User: What is the target, and where does the nanobody sit on it?

Target: MKKSEIKVILDKFRWHPEYDLRNVLIKYIDRPKGYSVISGEQIREIGHAFIYTESSTIPHHRVIEISYCGKTVWKKLINSGELADRDDGEKQA

Starting nanobody: QVQLQESGGGLVQPGGSLRLSCAASGSVSSNNVRGWYRQAPGKQREPVAISFSNGGLTYAEPVKGRFTISRDNAQNKVYLQMNSLKPEDTAVYYCWLLDVPDFKWSWGQGTQVTVSS

Backbone model:
Amino acid sequence: MKKSEIKVILDKFRWHPEYDLRNVLIKYIDRPKGYSVISGEQIREIGHAFIYTESSTIPHHRVIEISYCGKTVWKKLINSGELADRDDGEKQA
Amino acid sequence: QVQLQESGGGLVQPGGSLRLSCAASGSVSSNNVRGWYRQAPGKQREPVAISFSNGGLTYAEPVKGRFTISRDNAQNKVYLQMNSLKPEDTAVYYCWLLDVPDFKWSWGQGTQVTVSS
């Protein structure tokens, strides 16, 4: 079974002594048509295909960005010619 | 750019209280995350408290029950009420803001909190 990039990155922040999972924020698609964020401190378990928190289960495929200490360390690649930000209601200046 | 400015730090005796404030200026989406982290000299930074856009809150274990994060969205401010302060709380406290749609971070310059007899 192939480990997801999400699991690899989050396991690094959880187990590596130089890192603290509590400094991680995860942006994910939360229905309907929205984004939500959790912190690494809310994570109870990092499974092969899901992130488990006290109140929710987040599939890895819904994760779109991960940051550590305010710097993006992983971002979902957008395939094809589809513009990722075509939902104009989420982009405000 | 979003700019953040902290205030309210200082010197306080053990058991005392301080209220930190963080004002944001600039264009911020309604979907934003606000928080505080702290760093003592020679130590790794650690998170303190986070206020999520959906109203959820998290607190680091050492501060649970003593610190409270809150927001004033109308004034674009976030606060950290720190009660029952201990010498271990001595650090520079930084506010931050994450603009969720663009996933853009903003950081304050920090305010010193010193808890000492």

Model: It is the UPF0248 protein GACE_0115 from Geoglobus acetivorans. The site centres on strands carrying Leu25, Lys27, Tyr35, Val37 and Ser67, with helical Gln42 and a loop around Arg86 alongside. Numbering is sequential along each chain, not an antibody scheme. All structures and outcomes here are computed, not measured.

User: So if I introduce S27K+N31V+V33I+T58L, does binding go down?

Model: Binder Ser27 grazes target Ala93, Asn31 hydrogen-bonds to Tyr35's backbone, Val33 touches Val37, and Thr58 touches Gln42. Yes, predicted binding drops sharply. No reliable pose emerges, and no single change can be blamed.

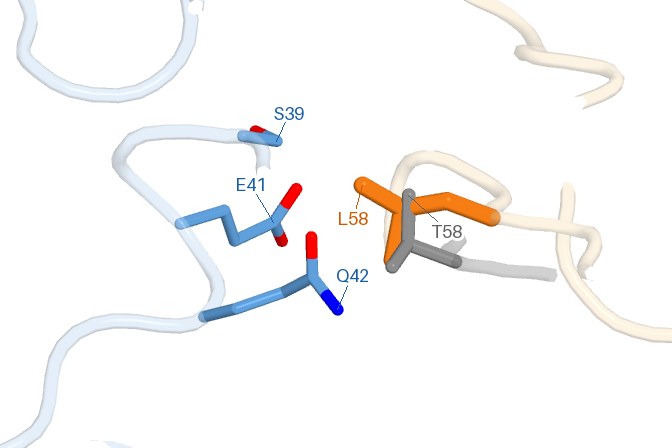
T58L near target Ser39, Glu41 and Gln42, with the old side chain gray, the new orange and the target blue. These views use one predicted model apiece and draw its polar contacts as dashes; some don't hold up in repeat predictions, and the text doesn't count them.

User: Predict the consequence of T58S+L98Q+F103Y+W105L for target engagement.

Model: Binder Thr58 meets target Gln42. In CDR3, Leu98 brushes target Leu25 and Val37, Phe103 covers Lys27, Glu65 and Ser67, and Trp105 covers Leu25 and Gly70. Probably much weaker engagement. Placement becomes uncertain, perhaps because nonpolar surface is lost.

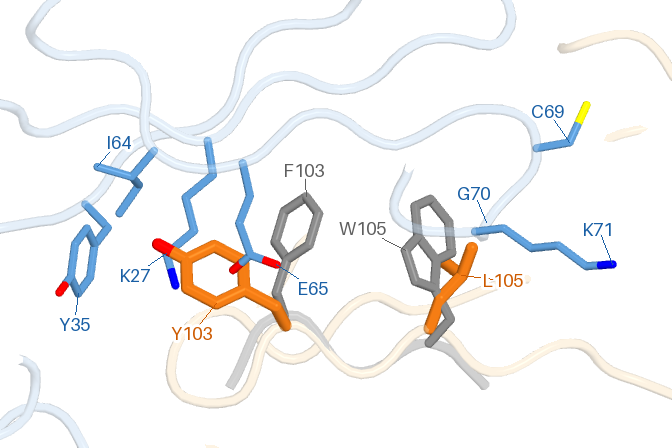
F103Y+W105L overlaid on the earlier pose, near target Lys27, Glu65 and Gly70.

User: Good or bad for binding: V33I alone?

Model: Val33, in CDR1, rests against target Val37. Bad, in the prediction. There is no dependable pose; this contact may lack room for another carbon.

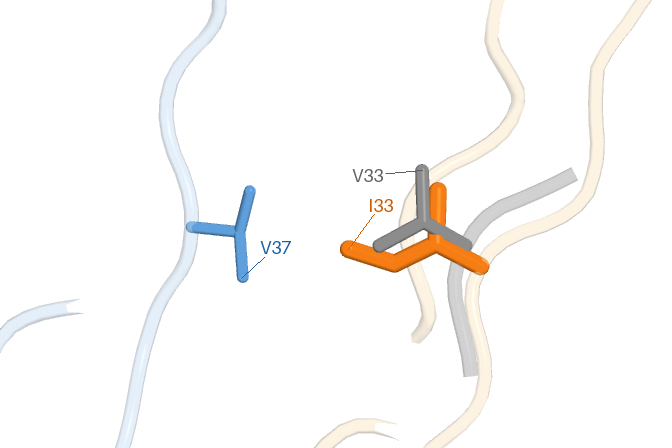
V33I beside target Val37.

User: If I introduce V100I, does binding go down?

Model: Val100, in CDR3, touches target Tyr35 and Val37, and its backbone hydrogen-bonds to Lys27. Yes, predicted binding falls steeply. The nanobody finds no clear position, possibly because extra bulk displaces that backbone.

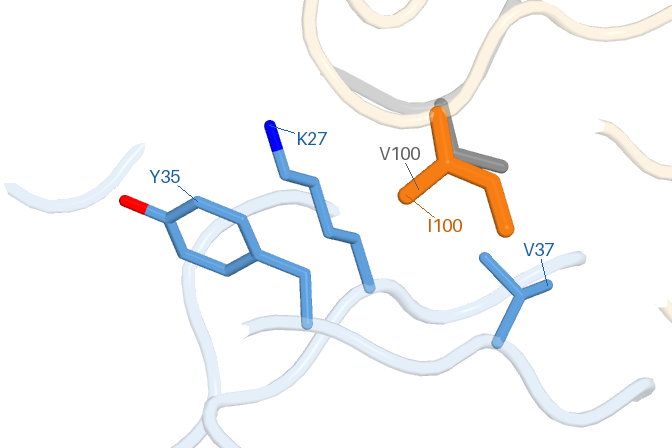
V100I among target Lys27, Tyr35 and Val37.

User: Predict the consequence of S27V+F52Y+P101S+W105R.

Model: Binder Ser27 skims target Ala93, Phe52 covers Val37, Ile38 and Gln42, Pro101's backbone bonds to Lys27, and Trp105 meets Leu25 and Gly70. Probably far weaker engagement. No convincing complex forms. Charge beside target Leu25 could be costly, but that change is not isolated.

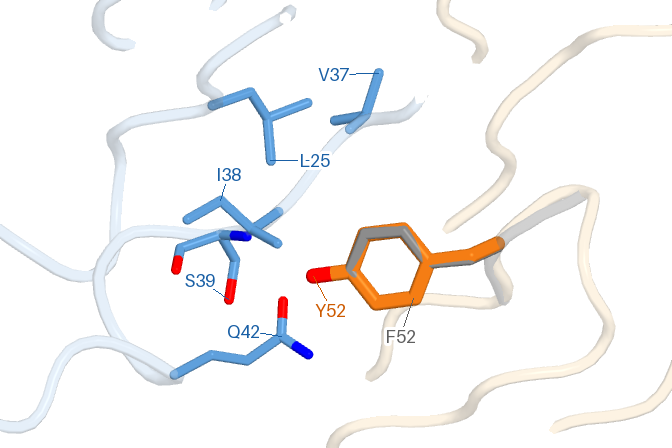
F52Y overlaid on the earlier pose, near target Val37, Ser39 and Gln42.

User: Good or bad: F103L?

Model: Binder Phe103 lies across target Lys27, Glu65 and Ser67. Very bad for predicted binding. The pose is unresolved, suggesting leucine cannot replace a broad, flat ring.

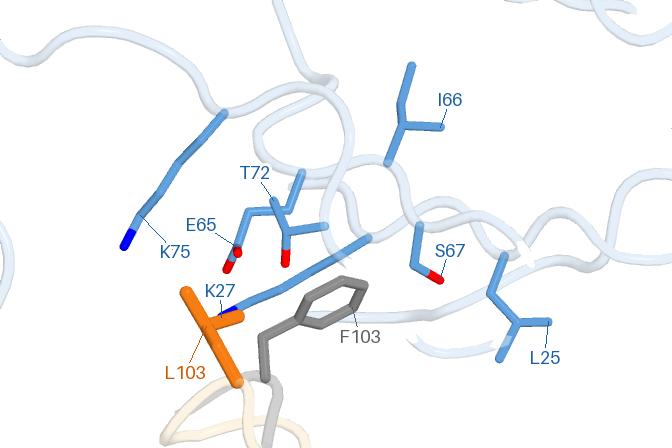
F103L overlaid on the earlier pose, near target Lys27, Glu65 and Ser67.

User: And with F103D, does binding go down?

Model: This replaces the same ring over target Lys27 and Glu65. Yes, modelled binding plunges, with no settled pose. Aspartate could pair with the lysine, but it sacrifices packing surface and may repel the glutamate.

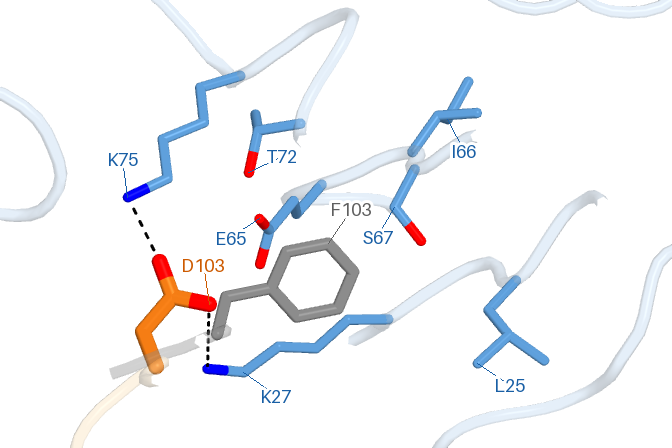
F103D near target Lys27, Glu65 and Ser67.

User: Predict the consequence of S29F+P101F.

Model: Ser29, in CDR1, has no lasting contact; Pro101, in CDR3, bonds through its backbone to target Lys27. Probably stronger engagement, making this the running best. Phe29 meets target Arg86 and Glu90, while Phe101 keeps the backbone bond and covers target Tyr35, Asp85 and Arg86. Binder Asp99 gains a salt bridge to that arginine. Together, the rings may steady the target's loop.

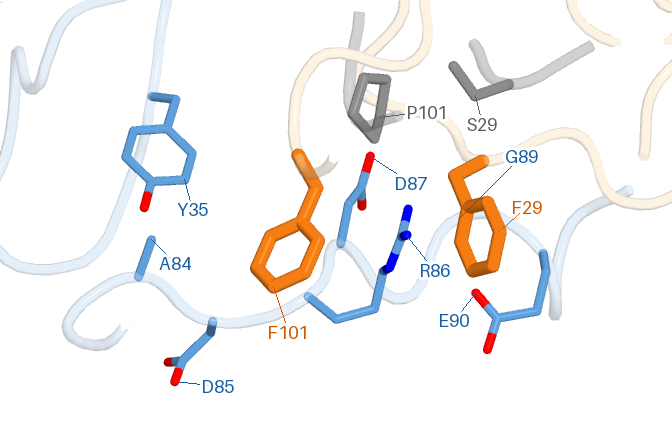
S29F+P101F near target Tyr35, Asp85, Arg86 and Glu90.

User: Building on that, good or bad: F29G+N31W+D99M+F101Q?

Model: Binder Phe29, Asp99 and Phe101 all engage target Arg86, while Asn31 bonds to target Tyr35 and Asp87. Predicted to be very bad. No trustworthy pose remains, plausibly because the arginine loses three partners at once.

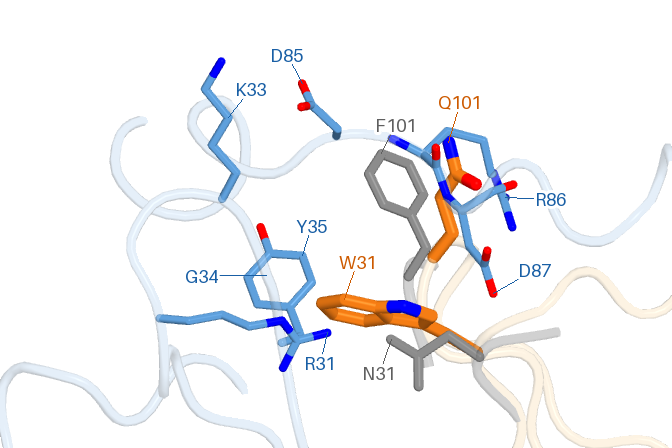
N31W+F101Q overlaid on the earlier pose, near target Tyr35, Arg86 and Asp87.

User: So if I introduce F103W, does binding go down?

Model: Binder Phe103 now touches target Leu25, Lys27, Glu65 and Ser67. No, predicted binding goes up, and this becomes the running best. Tryptophan keeps those contacts, adds target Ile26 and Val37, and hydrogen-bonds to Ser67. Its larger ring, which carries an NH donor, seems to suit this partly polar surface.

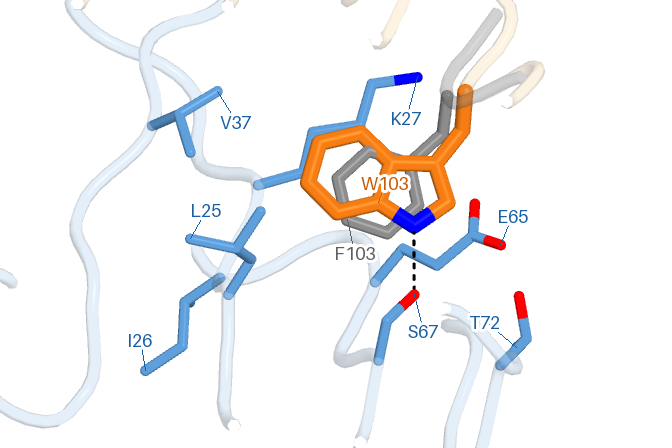
F103W among target Leu25, Ile26, Val37 and Ser67.

User: Predict the consequence of W103H.

Model: Binder Trp103 spans the strands from target Val37 to Ser67. Probably much weaker engagement, with no clear docking. Histidine can hydrogen-bond too, but is presumably too small and polar.

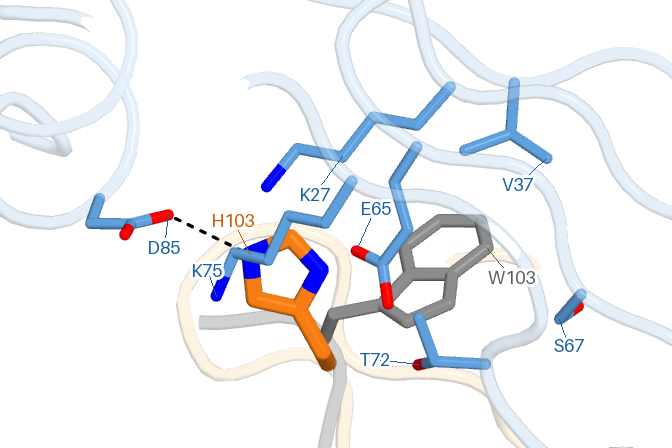
W103H near target Lys27, Val37 and Ser67.

User: Good or bad: W103Y?

Model: The same tryptophan packs across the strands and bonds to target Ser67. Very bad, as modelled. Tyrosine hydrogen-bonds to target Ser67 and Leu25's backbone, but loses packing against Leu25, Ile26 and Val37. Binder Asp102 also loses its salt bridge to target Arg86. Hydrogen bonds apparently cannot replace nonpolar coverage here.

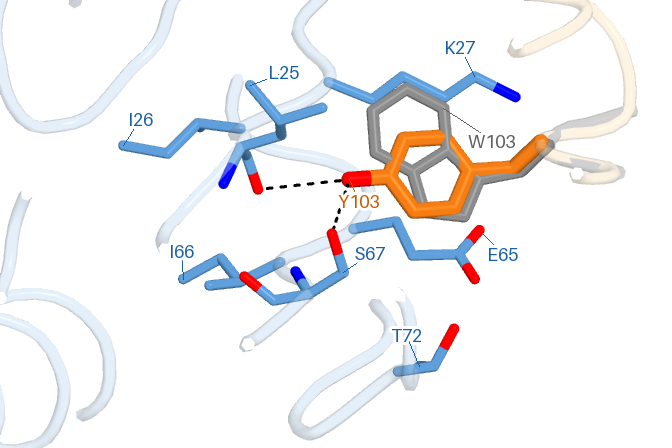
W103Y near target Leu25, Lys27 and Ser67.

User: If I introduce G26E+N31L, does binding go down?

Model: In CDR1, Gly26 grazes target Lys91 and Ala93, and Asn31 bonds to target Tyr35's backbone. Yes, it is expected to drop heavily, and the pose is uncertain. Leucine's side chain cannot make that bond, though either change could be responsible.

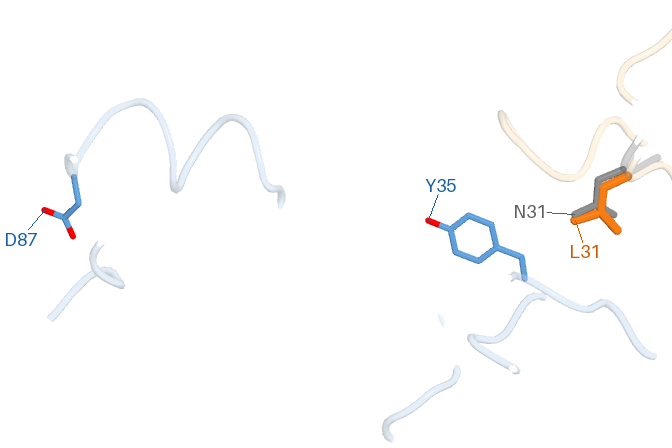
N31L near target Tyr35 and Asp87.

User: Predict the consequence of F29W+F101L.

Model: Both binder rings touch target Arg86, with Phe101 also on target Tyr35 and Asp85. Probably far weaker engagement. Trp29 moves to target Glu90 and Lys91, while Leu101 keeps only Tyr35 and the bond to Lys27. Both salt bridges to Arg86 vanish, suggesting that the phenylalanines help position it.

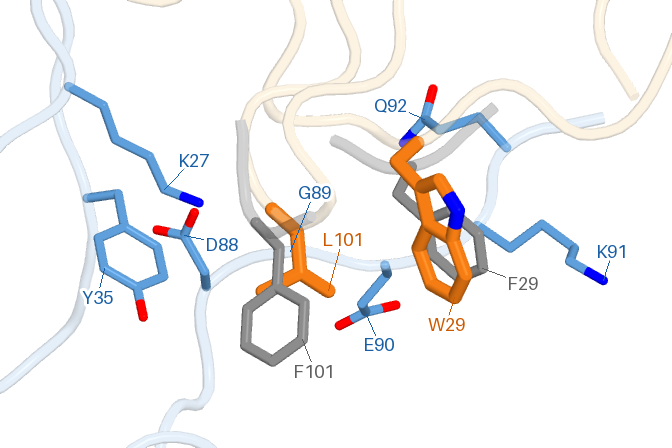
F29W+F101L near target Tyr35, Glu90 and Lys91.

User: Good or bad: T58Y?

Model: Thr58, in CDR2, leans on target Gln42. Very bad for predicted binding. Tyrosine meets target Glu41 instead; binder Phe52 loses target Gln42, and framework Pro47 loses target Arg22. The bulky ring may push this edge away.

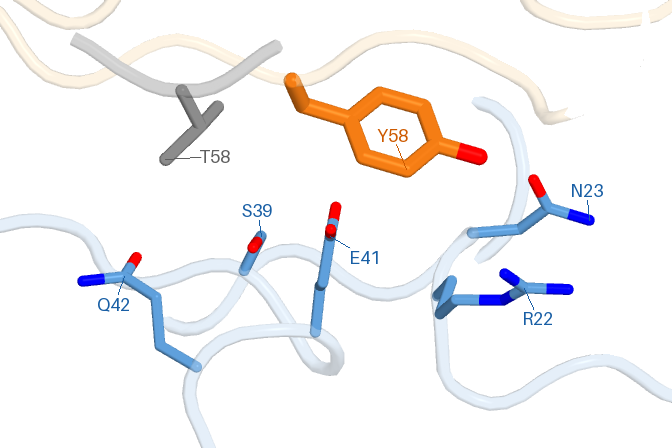
T58Y near target Arg22, Glu41 and Gln42.

User: With F29L, does binding go down?

Model: Binder Phe29 rests against target Arg86. Yes, predicted binding drops. Leucine finds no stable partner, and binder Asp99 loses its salt bridge. A flat aromatic face probably supports the arginine better.

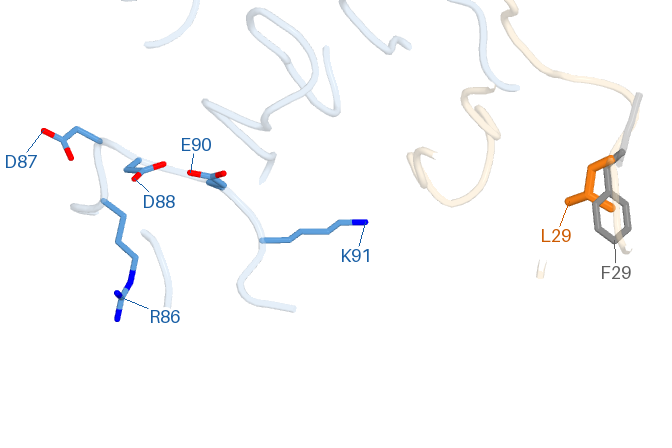
F29L near target Arg86 and Glu90.

User: Predict the consequence of V28I+F52Y+L57I+T58V.

Model: Binder Val28 skims target Glu90, Lys91 and Gln92. In CDR2, Phe52 covers target Val37, Ile38 and Gln42, Leu57 has no regular partner, and Thr58 touches Gln42. Probably stronger engagement, giving a new running best.

Ile28 packs against target Lys91. Tyr52 gives up target Ile38 but hydrogen-bonds to Gln42 and Ser39's backbone. Val58 touches target Glu41 and Gln42, Ile57 stays unengaged, and framework Glu46 gains a salt bridge to target Arg22. The tyrosine hydroxyl plausibly suits this polar edge, but cannot take sole credit: F52Y also appears in an earlier design that fares poorly.

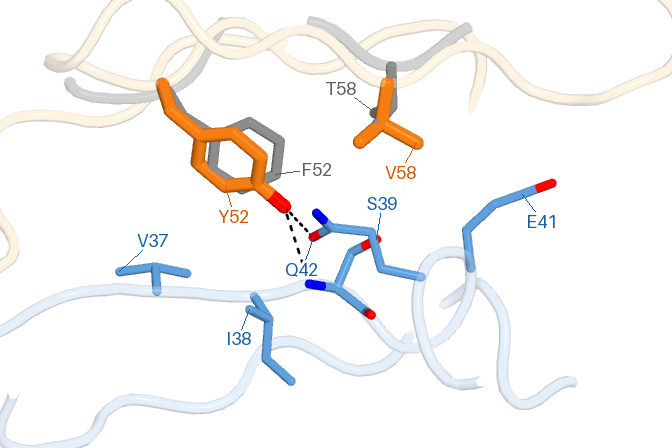
F52Y+T58V near target Ser39, Glu41 and Gln42.

User: Good or bad: F29R+N31D+Y59F+D102Y?

Model: Binder Phe29 and Asp102 engage target Arg86, Asn31 bonds to Tyr35, and Tyr59 brushes Glu41. Bad, by prediction. Arg29 touches target Asp88 and bonds to its backbone, while Phe59 still only brushes Glu41. Binder Asp31 and Tyr102 lack lasting contacts, and Phe101 loses target Arg86. The new bond probably cannot offset these losses.

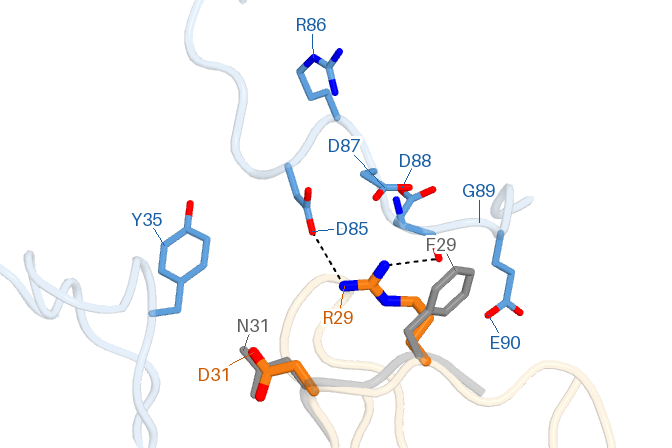
F29R+N31D near target Tyr35, Arg86 and Asp88.

User: Which design is best overall?

Model: The one carrying V28I+S29F+F52Y+L57I+T58V+P101F+F103W. It has a confidently modelled interface and is predicted to bind far better than the start.

Its sequence: QVQLQESGGGLVQPGGSLRLSCAASGSIFSNNVRGWYRQAPGKQREPVAISYSNGGIVYAEPVKGRFTISRDNAQNKVYLQMNSLKPEDTAVYYCWLLDVFDWKWSWGQGTQVTVSS

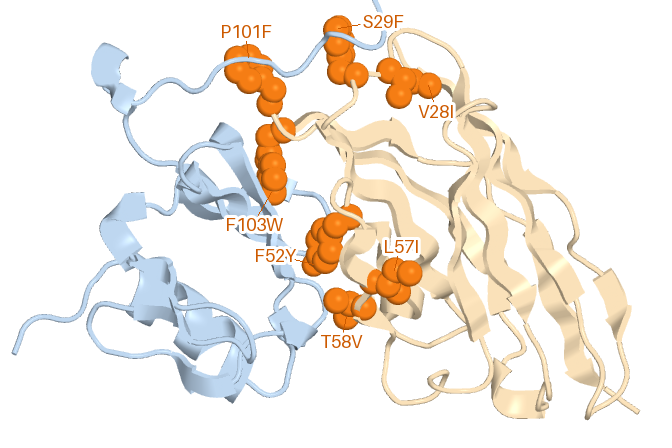
The whole final complex, target pale blue and binder pale orange, with changed side chains as orange spheres.

User: What does this target want from a binder?

Model: The predictions favor broad CDR3 packing across the target's strands, with tryptophan at 103, Trp96 and Trp105 against target Leu25, and backbone bonds from positions 100 and 101 to target Lys27. They favor surrounding target Arg86 with phenylalanines at binder positions 29 and 101 and aspartates at 99 and 102. Keeping binder Asn31, and placing Tyr52 with a compact Val58 near target Gln42, are supported only by combined changes.

They disfavor enlarging binder Val33 or Val100 even to isoleucine, a bulky ring at 58, smaller side chains at 103, and removing the partners of target Arg86.